# Nanobody substitutions at a strand and helix surface of YoeB

The surface that this nanobody covers on YoeB, a bacterial endoribonuclease, consists mainly of a strand and the helices beside it. Leucine and isoleucine side chains give it a nonpolar character, with charged and polar residues among them.

The target sequence is: MPKKQKLKNLELSSTALKDLAYWQRTDPKKVERINALIEAILENPEVGIGKPERLKYNWEGLWSRRIDHTHRILYMVQGDTLFIAQMRFHY

The starting nanobody is: QLQLVESGGGLVQAGGSLRLSCTASGSTYKMGWFRQGPGKEREFVAYIQGDNGKIYYADSVKGRFTISRDNAKNTLYLQMNSLKSEDTAVYYCAAFTQVGGARFVWGKGTRVTVSS

In silico complex, binder last:
Amino acid sequence: MPKKQKLKNLELSSTALKDLAYWQRTDPKKVERINALIEAILENPEVGIGKPERLKYNWEGLWSRRIDHTHRILYMVQGDTLFIAQMRFHY
Amino acid sequence: QLQLVESGGGLVQAGGSLRLSCTASGSTYKMGWFRQGPGKEREFVAYIQGDNGKIYYADSVKGRFTISRDNAKNTLYLQMNSLKSEDTAVYYCAAFTQVGGARFVWGKGTRVTVSS
Repeated sequence: MPKKQKLKNLELSSTALKDLAYWQRTDPKKVERINALIEAILENPEVGIGKPERLKYNWEGLWSRRIDHTHRILYMVQGDTLFIAQMRFHY
Repeated sequence: QLQLVESGGGLVQAGGSLRLSCTASGSTYKMGWFRQGPGKEREFVAYIQGDNGKIYYADSVKGRFTISRDNAKNTLYLQMNSLKSEDTAVYYCAAFTQVGGARFVWGKGTRVTVSS
């Protein structure tokens, strides 16, 4: 049974803030998708929509979920806080 | 239904100051300002991460703009000093809410024009 852990807080990196501005301007439907992903991550960071994947060779606990075929939301959990590193590209 | 209404935009000369306000219809602590200049992409300006949270500024406005919040009035402010022509934009308030689902909410914007 996966560990149930509802996160209480959200923080955005400066890159994530720029990406949010980009999506709101260029494709507001992607903002709706991002909202759904954030809600799912806050409920359970490891299970849910967007094909959650732990990044194997990264810095301590970075995760990915799919916005679409090209773009990912990258995030990590620090205590009860969800930190969003970026919401665009996946390179 | 969280609603955000910006005000305080207008015409101001370069070097001048202007204060923007954003009144929220409900409590939210994660709020910020974004802007979009003519023919430009929308960009982040300033953001408050939470009730005790960090404040972030875009490099282009650091030292000139100050974001603040009056919790009693559910109002976010942006004090803009030493304005430059490149600050001309529509300024948008945004907030994150978890009431009724996690989502970002955006205002309709207020126009700031900086003349030389």

Numbering is sequential along each chain and follows no antibody scheme. Every structure and outcome here reflects a computed view of the interface, not a laboratory measurement.

At the start, binder Lys30, Gln49 and Lys54 lie along target Asn9 to Leu12, while binder Phe44, Tyr47 and Tyr56 gather around target Leu17 on a helix. From the third complementarity-determining region (CDR3), Phe96 and Phe104 together cover target Leu10, Leu12, Leu20 and Ile38. Each design is made from, and compared with, the best so far, called the baseline.

## Gln49 to Phe and Asp51 to Ser

The variant with Gln49 to Phe and Asp51 to Ser, both in CDR2, is dropped: it is predicted to bind far worse. In the baseline, Gln49 rests against target Glu11 and hydrogen-bonds to the backbone of Leu12, while Asp51 has no stable contact. The variant cannot be placed reliably, so its contacts offer no explanation.

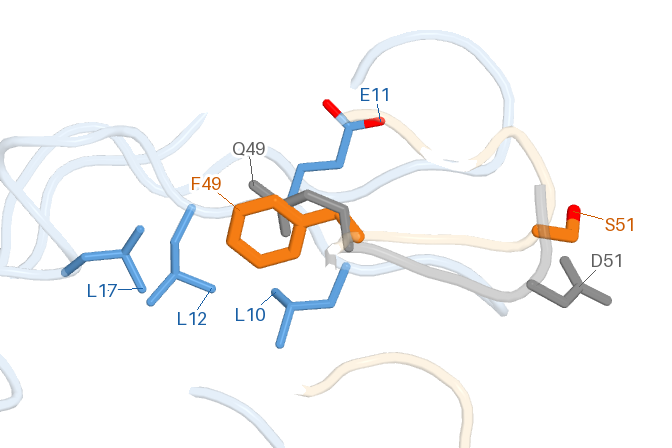
Gln49 to Phe and Asp51 to Ser, with old side chains in gray, new ones in orange, and target Leu10, Glu11, Leu12 and Leu17 in blue. Only one of the repeated predictions is pictured each time, with dashes for its possible hydrogen bonds; the text counts only contacts that most of the models share.

## Lys30 to Asn and Gln49 to Phe

Lys30 to Asn with Gln49 to Phe is strongly favorable for predicted binding and becomes the baseline. In CDR1, Lys30 hydrogen-bonds to target Asn9 and touches Leu10, whereas Asn30 bonds to the Leu10 backbone. Phe49 gives up glutamine's hydrogen bond but spreads across target Glu11, Leu12 and Leu17, and binder Phe96 now reaches target Leu42. Added nonpolar burial may help, but the preceding design also contains Phe49, so any benefit appears to depend on its companions.

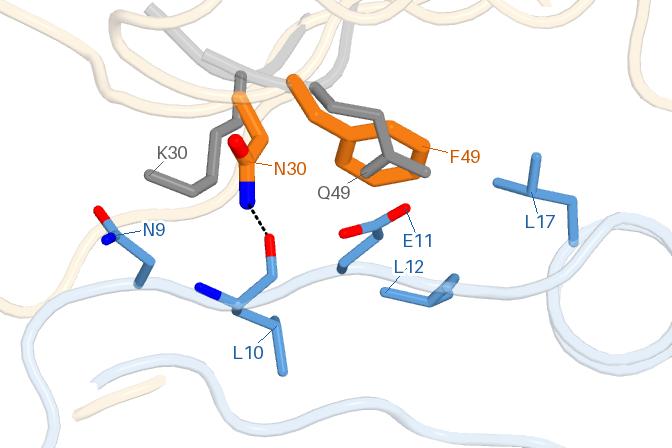
Gln49 to Phe and Lys30 to Asn beside target Asn9 through Leu12 and Leu17.

## Asp51 to Ser and Arg103 to Lys

With Asp51 to Ser and Arg103 to Lys, the computed strength of binding shrinks sharply. Ser51 only grazes target Asn9, and in CDR3 Lys103 lies against target Asn35 as arginine does. Binder Ala102 gains a backbone hydrogen bond to target Glu39, while binder Phe96 loses target Leu42. These small shifts do not readily explain so large a decline.

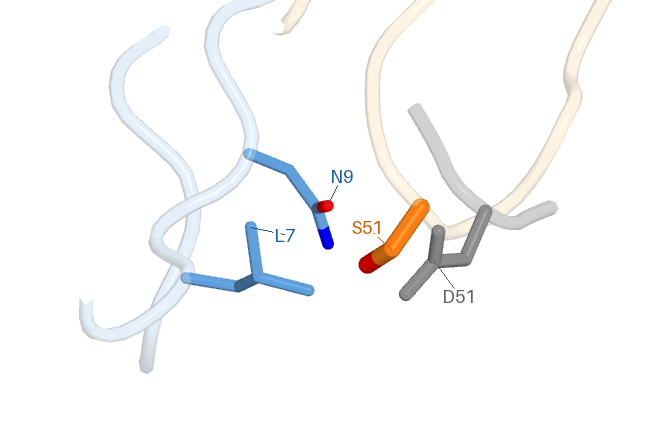
Asp51 to Ser near target Leu7 and Asn9.

## Phe49 to Ile and Ala102 to Val

The Phe49 to Ile and Ala102 to Val variant is discarded, with much poorer binding expected. Branched aliphatic side chains replace both the ring over target Glu11, Leu12 and Leu17 and the CDR3 methyl group against target Glu39. Either might fit poorly, but no dependable binding geometry emerges to show this.

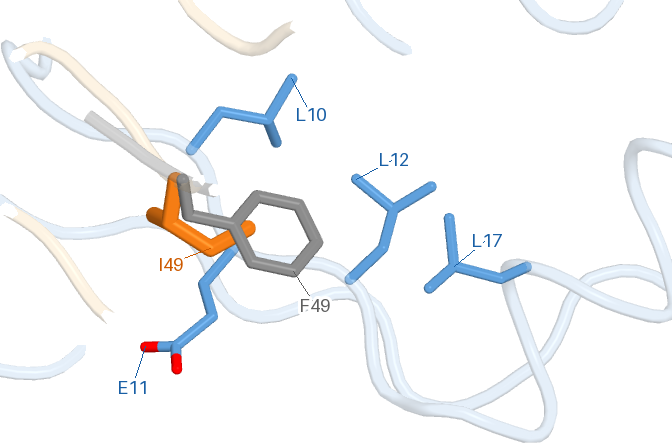
Phe49 to Ile with target Leu10, Glu11, Leu12 and Leu17.

## Phe49 to Met and Tyr56 to Phe

Phe49 to Met with Tyr56 to Phe is highly unfavorable for modelled binding. Met49 keeps target Glu11 but misses Leu12 and Leu17, and Phe56, just past CDR2, loses tyrosine's contact with target Leu17. Binder Phe96 again leaves target Leu42 as the binder's Ala102 backbone bonds to target Glu39. Thinner coverage of the leucines is a plausible cause.

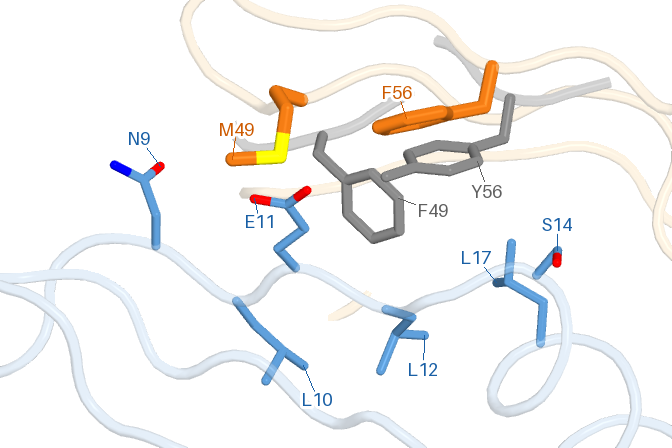
Phe49 to Met and Tyr56 to Phe near target Glu11, Leu12, Ser14 and Leu17.

## Phe96 to Val and Arg103 to Tyr

For Phe96 to Val with Arg103 to Tyr, predicted binding strength falls steeply. Baseline Phe96 spans target Leu10, Ile38 and Leu42, and Arg103 meets target Asn35. Valine may be too short to bridge strand and helix, although the variant's placement is uncertain and the tyrosine could also contribute.

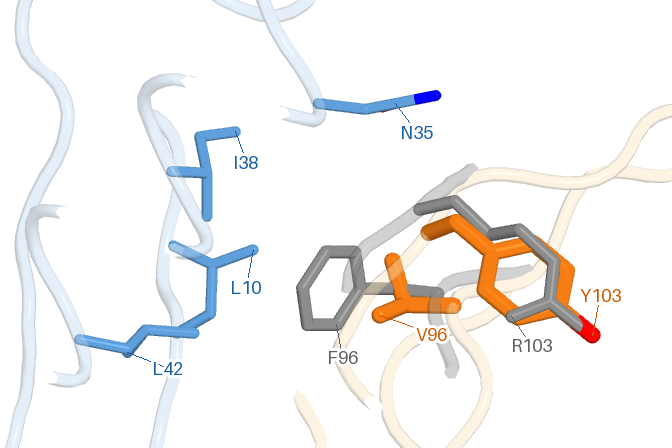
Phe96 to Val and Arg103 to Tyr, overlaid on the earlier design's pose, with target Leu10, Asn35, Ile38 and Leu42.

## Tyr29 to Asp and Phe96 to Trp

The Tyr29 to Asp and Phe96 to Trp variant is kept as the new baseline: it is predicted to bind better. In CDR1, Tyr29 touches target Asn9, whereas Asp29 has no persistent partner. Trp96 retains target Leu10 and Ile38 but not Leu42. The patch seems to accept a larger ring, yet the contacts do not account for the gain.

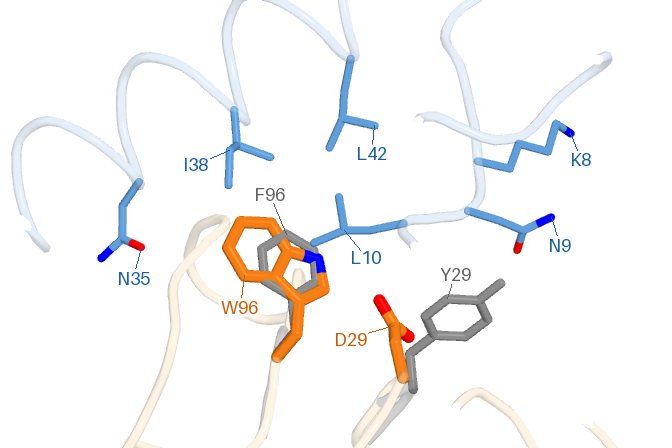
Phe96 to Trp and Tyr29 to Asp near target Asn9, Leu10, Ile38 and Leu42.

## Phe49 to Leu and Phe104 to Leu

Phe49 to Leu with Phe104 to Leu is very unfavorable for computed binding. In this baseline, Phe49 meets target Glu11 and Leu12, while Phe104 sits among target Leu12, Leu20 and Ile38, its backbone bonded to Asn35. The variant has no well-defined position on the target. Since leucine is also nonpolar, ring size or shape may matter at one or both sites.

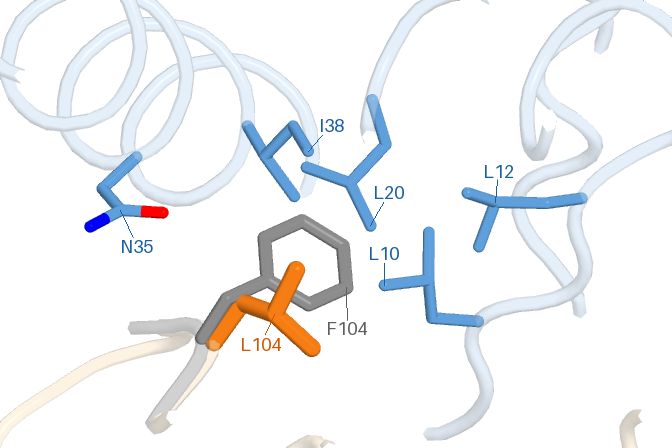
Phe104 to Leu, overlaid on the earlier design's pose, with target Leu12, Leu20, Asn35 and Ile38.

## Ala102 to His and Phe104 to Trp

With Ala102 to His and Phe104 to Trp, expected binding strength shrinks greatly. His102 keeps alanine's contact with target Glu39, adds a backbone hydrogen bond to it, and reaches target Leu42. Trp104 retains target Leu12, Leu20 and Asn35 but trades Ile38 for Val31. The extra bulk may seat CDR3 less well despite the new contacts.

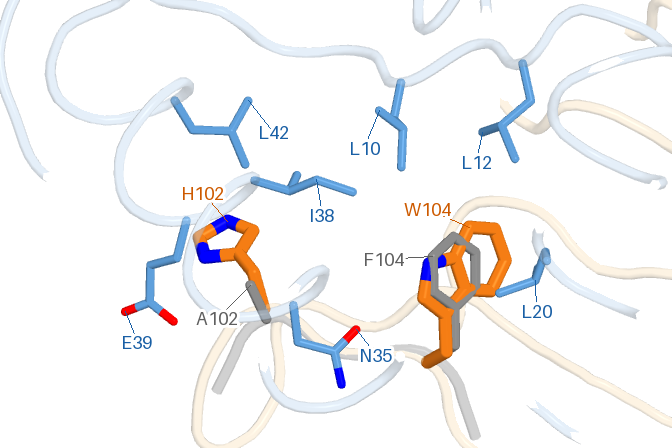
Phe104 to Trp and Ala102 to His with target Leu12, Leu20, Ile38, Glu39 and Leu42.

## Ala102 to His and Phe104 to Thr

The Ala102 to His and Phe104 to Thr variant is set aside, as it is modelled to bind far worse. The nanobody adopts a different pose, in which His102 brushes target Phe89 and Thr104 meets target Trp59, replacing their baseline partners. A small polar threonine probably cannot fill the nonpolar site of Phe104, though His102, shared with the preceding design, may also be responsible.

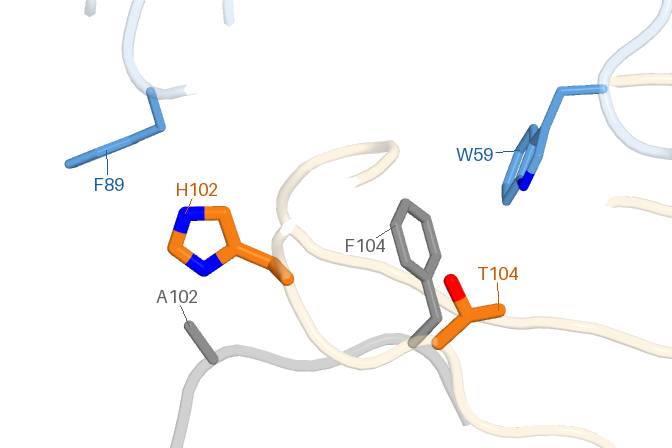
Phe104 to Thr and Ala102 to His near target Trp59 and Phe89, with the old binder overlaid on the new pose.

## Lys54 to Arg and Trp96 to Phe

Lys54 to Arg with Trp96 to Phe is favorable for predicted binding and is carried forward. In CDR2, Arg54 preserves lysine's salt bridge to target Glu11 and also lies against that residue, as its broad guanidinium group allows. Phe96 regains target Leu42 alongside Leu10 and Ile38, while binder Arg42 loses target Ala21. Either substitution could supply the improvement.

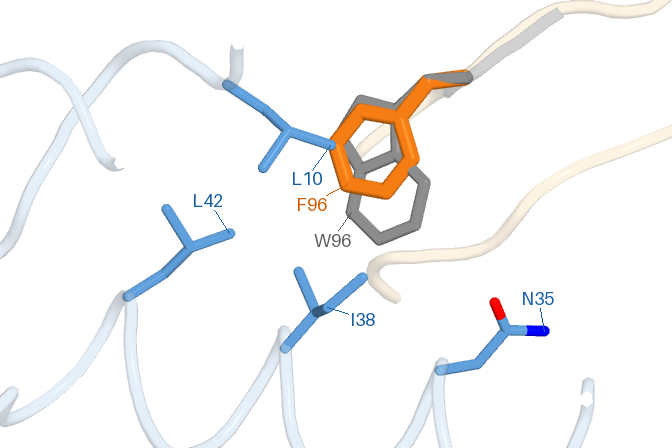
Trp96 to Phe with target Leu10, Asn35, Ile38 and Leu42.

## Phe49 to Gln and Ala102 to Tyr

For Phe49 to Gln with Ala102 to Tyr, computed binding strength drops a long way. A polar amide replaces the ring on target Glu11, Leu12 and Leu17, and a bulky phenol replaces the methyl beside target Glu39. Lost burial and crowding are both possible, but the complex is too uncertain to distinguish them.

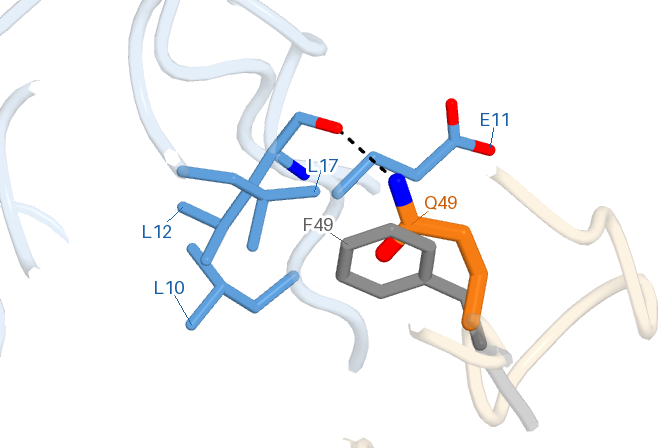
Phe49 to Gln with target Leu10, Glu11, Leu12 and Leu17.

## Phe96 to Leu and Arg103 to Ser

Phe96 to Leu with Arg103 to Ser is strongly unfavorable for modelled binding. The pose changes: Leu96 leaves target Leu10, Ile38 and Leu42 for Leu74 and a backbone hydrogen bond to Gln86. Ser103 loses target Asn35 and finds no lasting partner. This suggests that one or both original side chains help hold CDR3 in place.

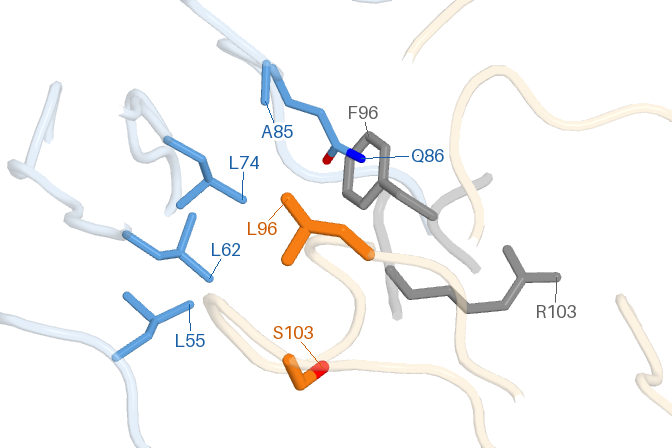
Phe96 to Leu and Arg103 to Ser near target Leu74, Ala85 and Gln86, with the old binder overlaid on the new pose.

## Tyr47 to His and Arg54 to Tyr

The Tyr47 to His and Arg54 to Tyr variant is dropped, with far weaker binding predicted. His47, at the edge of CDR2, still touches target Leu17. Tyr54 stays against target Glu11 but, being uncharged, forms no salt bridge. Binder Phe104 gains target Leu10, and binder Tyr56 loses target Ser14. The missing charge pair is a likely cost, although the smaller, more polar His47 may share the blame.

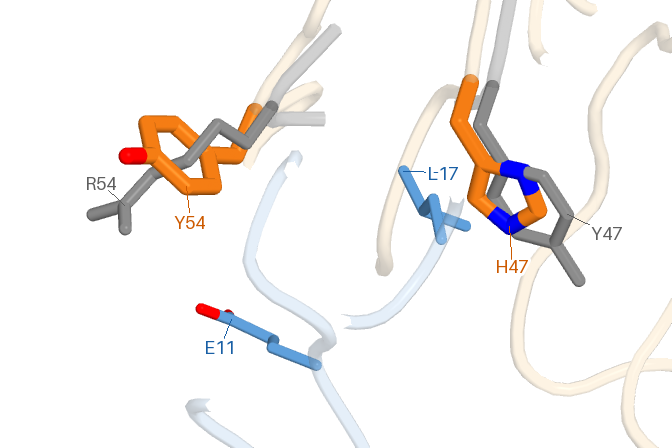
Arg54 to Tyr and Tyr47 to His with target Glu11 and Leu17.

## Asp51 to Ser and Ile55 to Thr

Asp51 to Ser with Ile55 to Thr is about neutral for predicted binding, and the baseline stands. Neither original residue steadily engages the target, nor does Thr55. Ser51 touches target Asn9, and both it and binder Asn52 hydrogen-bond to target Glu11, while binder Tyr56 loses target Ser14. The added bonds bring no evident benefit, perhaps because they merely replace bonds to water.

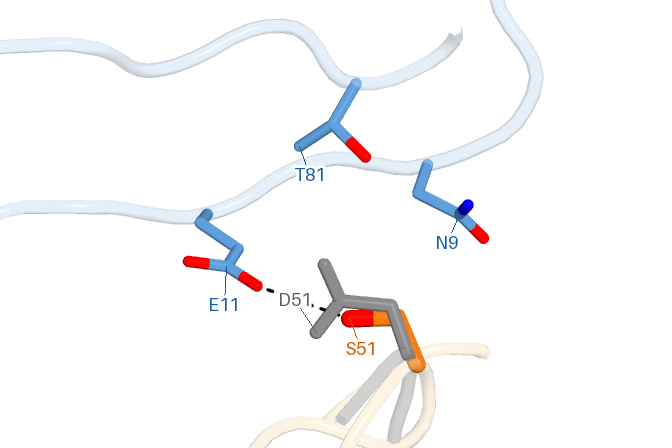
Asp51 to Ser with target Asn9, Glu11 and Thr81.

## Phe49 to Gln and Arg103 to Leu

With Phe49 to Gln and Arg103 to Leu, expected binding strength shrinks severely. The substitutions remove the ring covering target Glu11, Leu12 and Leu17 and the arginine beside target Asn35, and no trustworthy pose results. Gln49 has now fared poorly with different companions, which points to the lost ring without isolating it.

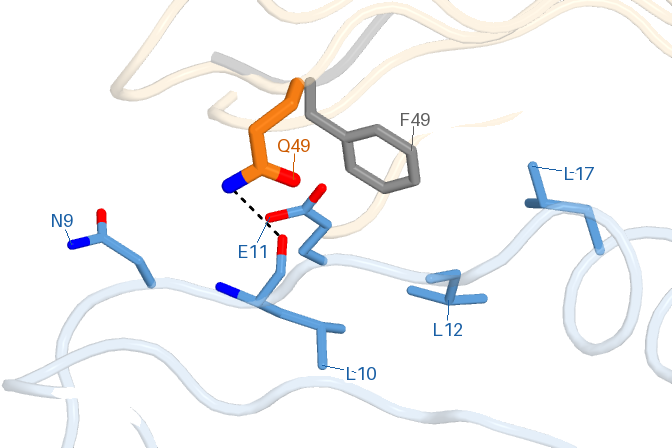
Phe49 to Gln beside target Asn9 through Leu12 and Leu17.

## Phe96 to Met and Ala102 to Arg

The Phe96 to Met and Ala102 to Arg variant is discarded: its computed binding is far worse. Met96 keeps target Leu10 but loses Ile38 and Leu42, and Arg102 touches target Leu42 instead of Glu39. Binder Asn30 and Gln98 lose hydrogen bonds to the target backbone at Leu10 and Lys8, respectively. Binder Tyr56 also leaves target Ser14, though binder Arg42 regains target Ala21. The interface appears to loosen well beyond the substituted sites.

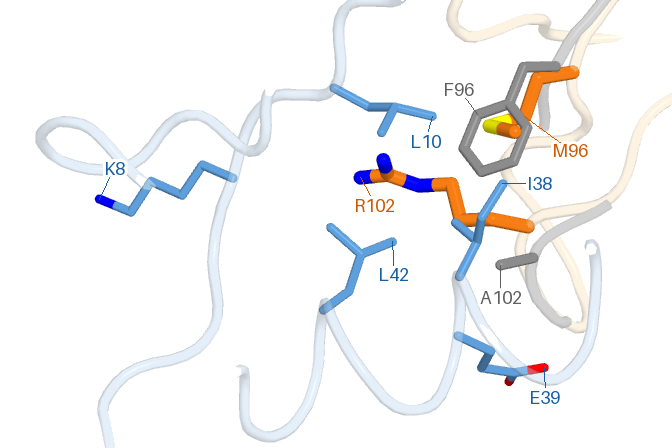
Ala102 to Arg and Phe96 to Met with target Lys8, Leu10, Ile38, Glu39 and Leu42.

## Gly101 to Gln and Arg103 to Lys

Gly101 to Gln with Arg103 to Lys is roughly neutral for modelled binding and is not adopted. In CDR3, Gln101 only skims target Glu39, as glycine does, and Lys103 keeps target Asn35. Binder Ala102 adds a backbone hydrogen bond to target Glu39. Lys103 and Ser51 are thus tolerated in separate designs, leaving their poor joint result on an earlier baseline unexplained.

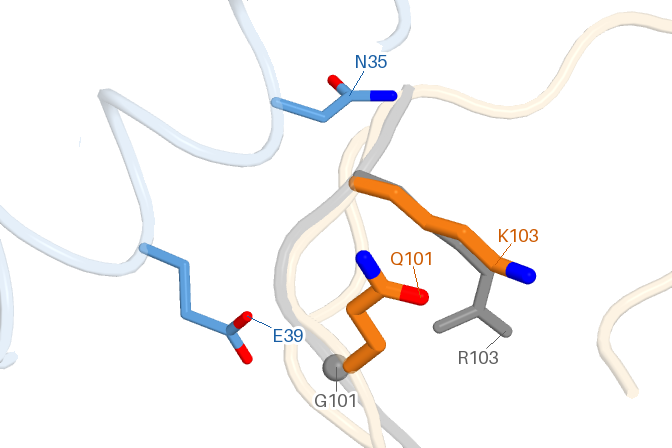
Arg103 to Lys and Gly101 to Gln with target Asn35 and Glu39.

## What the predictions favor on this surface

The best design carries Tyr29 to Asp, Lys30 to Asn, Gln49 to Phe and Lys54 to Arg, with position 96 back at phenylalanine. Its interface is confidently modelled, and it is predicted to bind far better than the start.

Its sequence is: QLQLVESGGGLVQAGGSLRLSCTASGSTDNMGWFRQGPGKEREFVAYIFGDNGRIYYADSVKGRFTISRDNAKNTLYLQMNSLKSEDTAVYYCAAFTQVGGARFVWGKGTRVTVSS

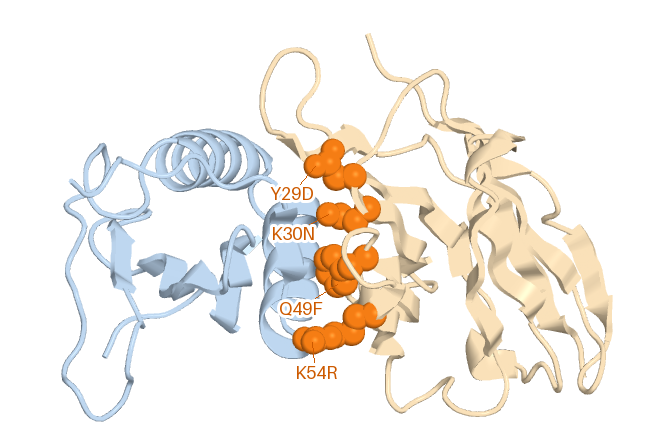
The whole final complex, with the target in pale blue, the binder in pale orange, and side chains that differ from the start as orange spheres.

Because the substitutions come in pairs, preferences at single positions remain inferences. The predictions chiefly favor aromatic rings over the target's aliphatic surface: Phe49 on target Leu12 and Leu17, Phe or Trp at 96 on target Leu10 and Ile38, and Phe104 among target Leu12, Leu20 and Ile38. Binder Tyr47 and Tyr56 add coverage of target Leu17. Along the strand, the favored polar residues are Asn30, bonded to the backbone of target Leu10, and a positive side chain at 54, paired with target Glu11. Beside target Glu39 and Asn35, the predictions favor a small Ala102 and a long basic residue at binder position 103.

They disfavor designs that put nonaromatic residues at binder positions 49 or 96, replace Phe104 with something smaller or larger, enlarge Ala102, or remove the charge at 54 or 103. Extra hydrogen bonds to target Glu11 or Glu39 are not in themselves a sign of stronger predicted binding.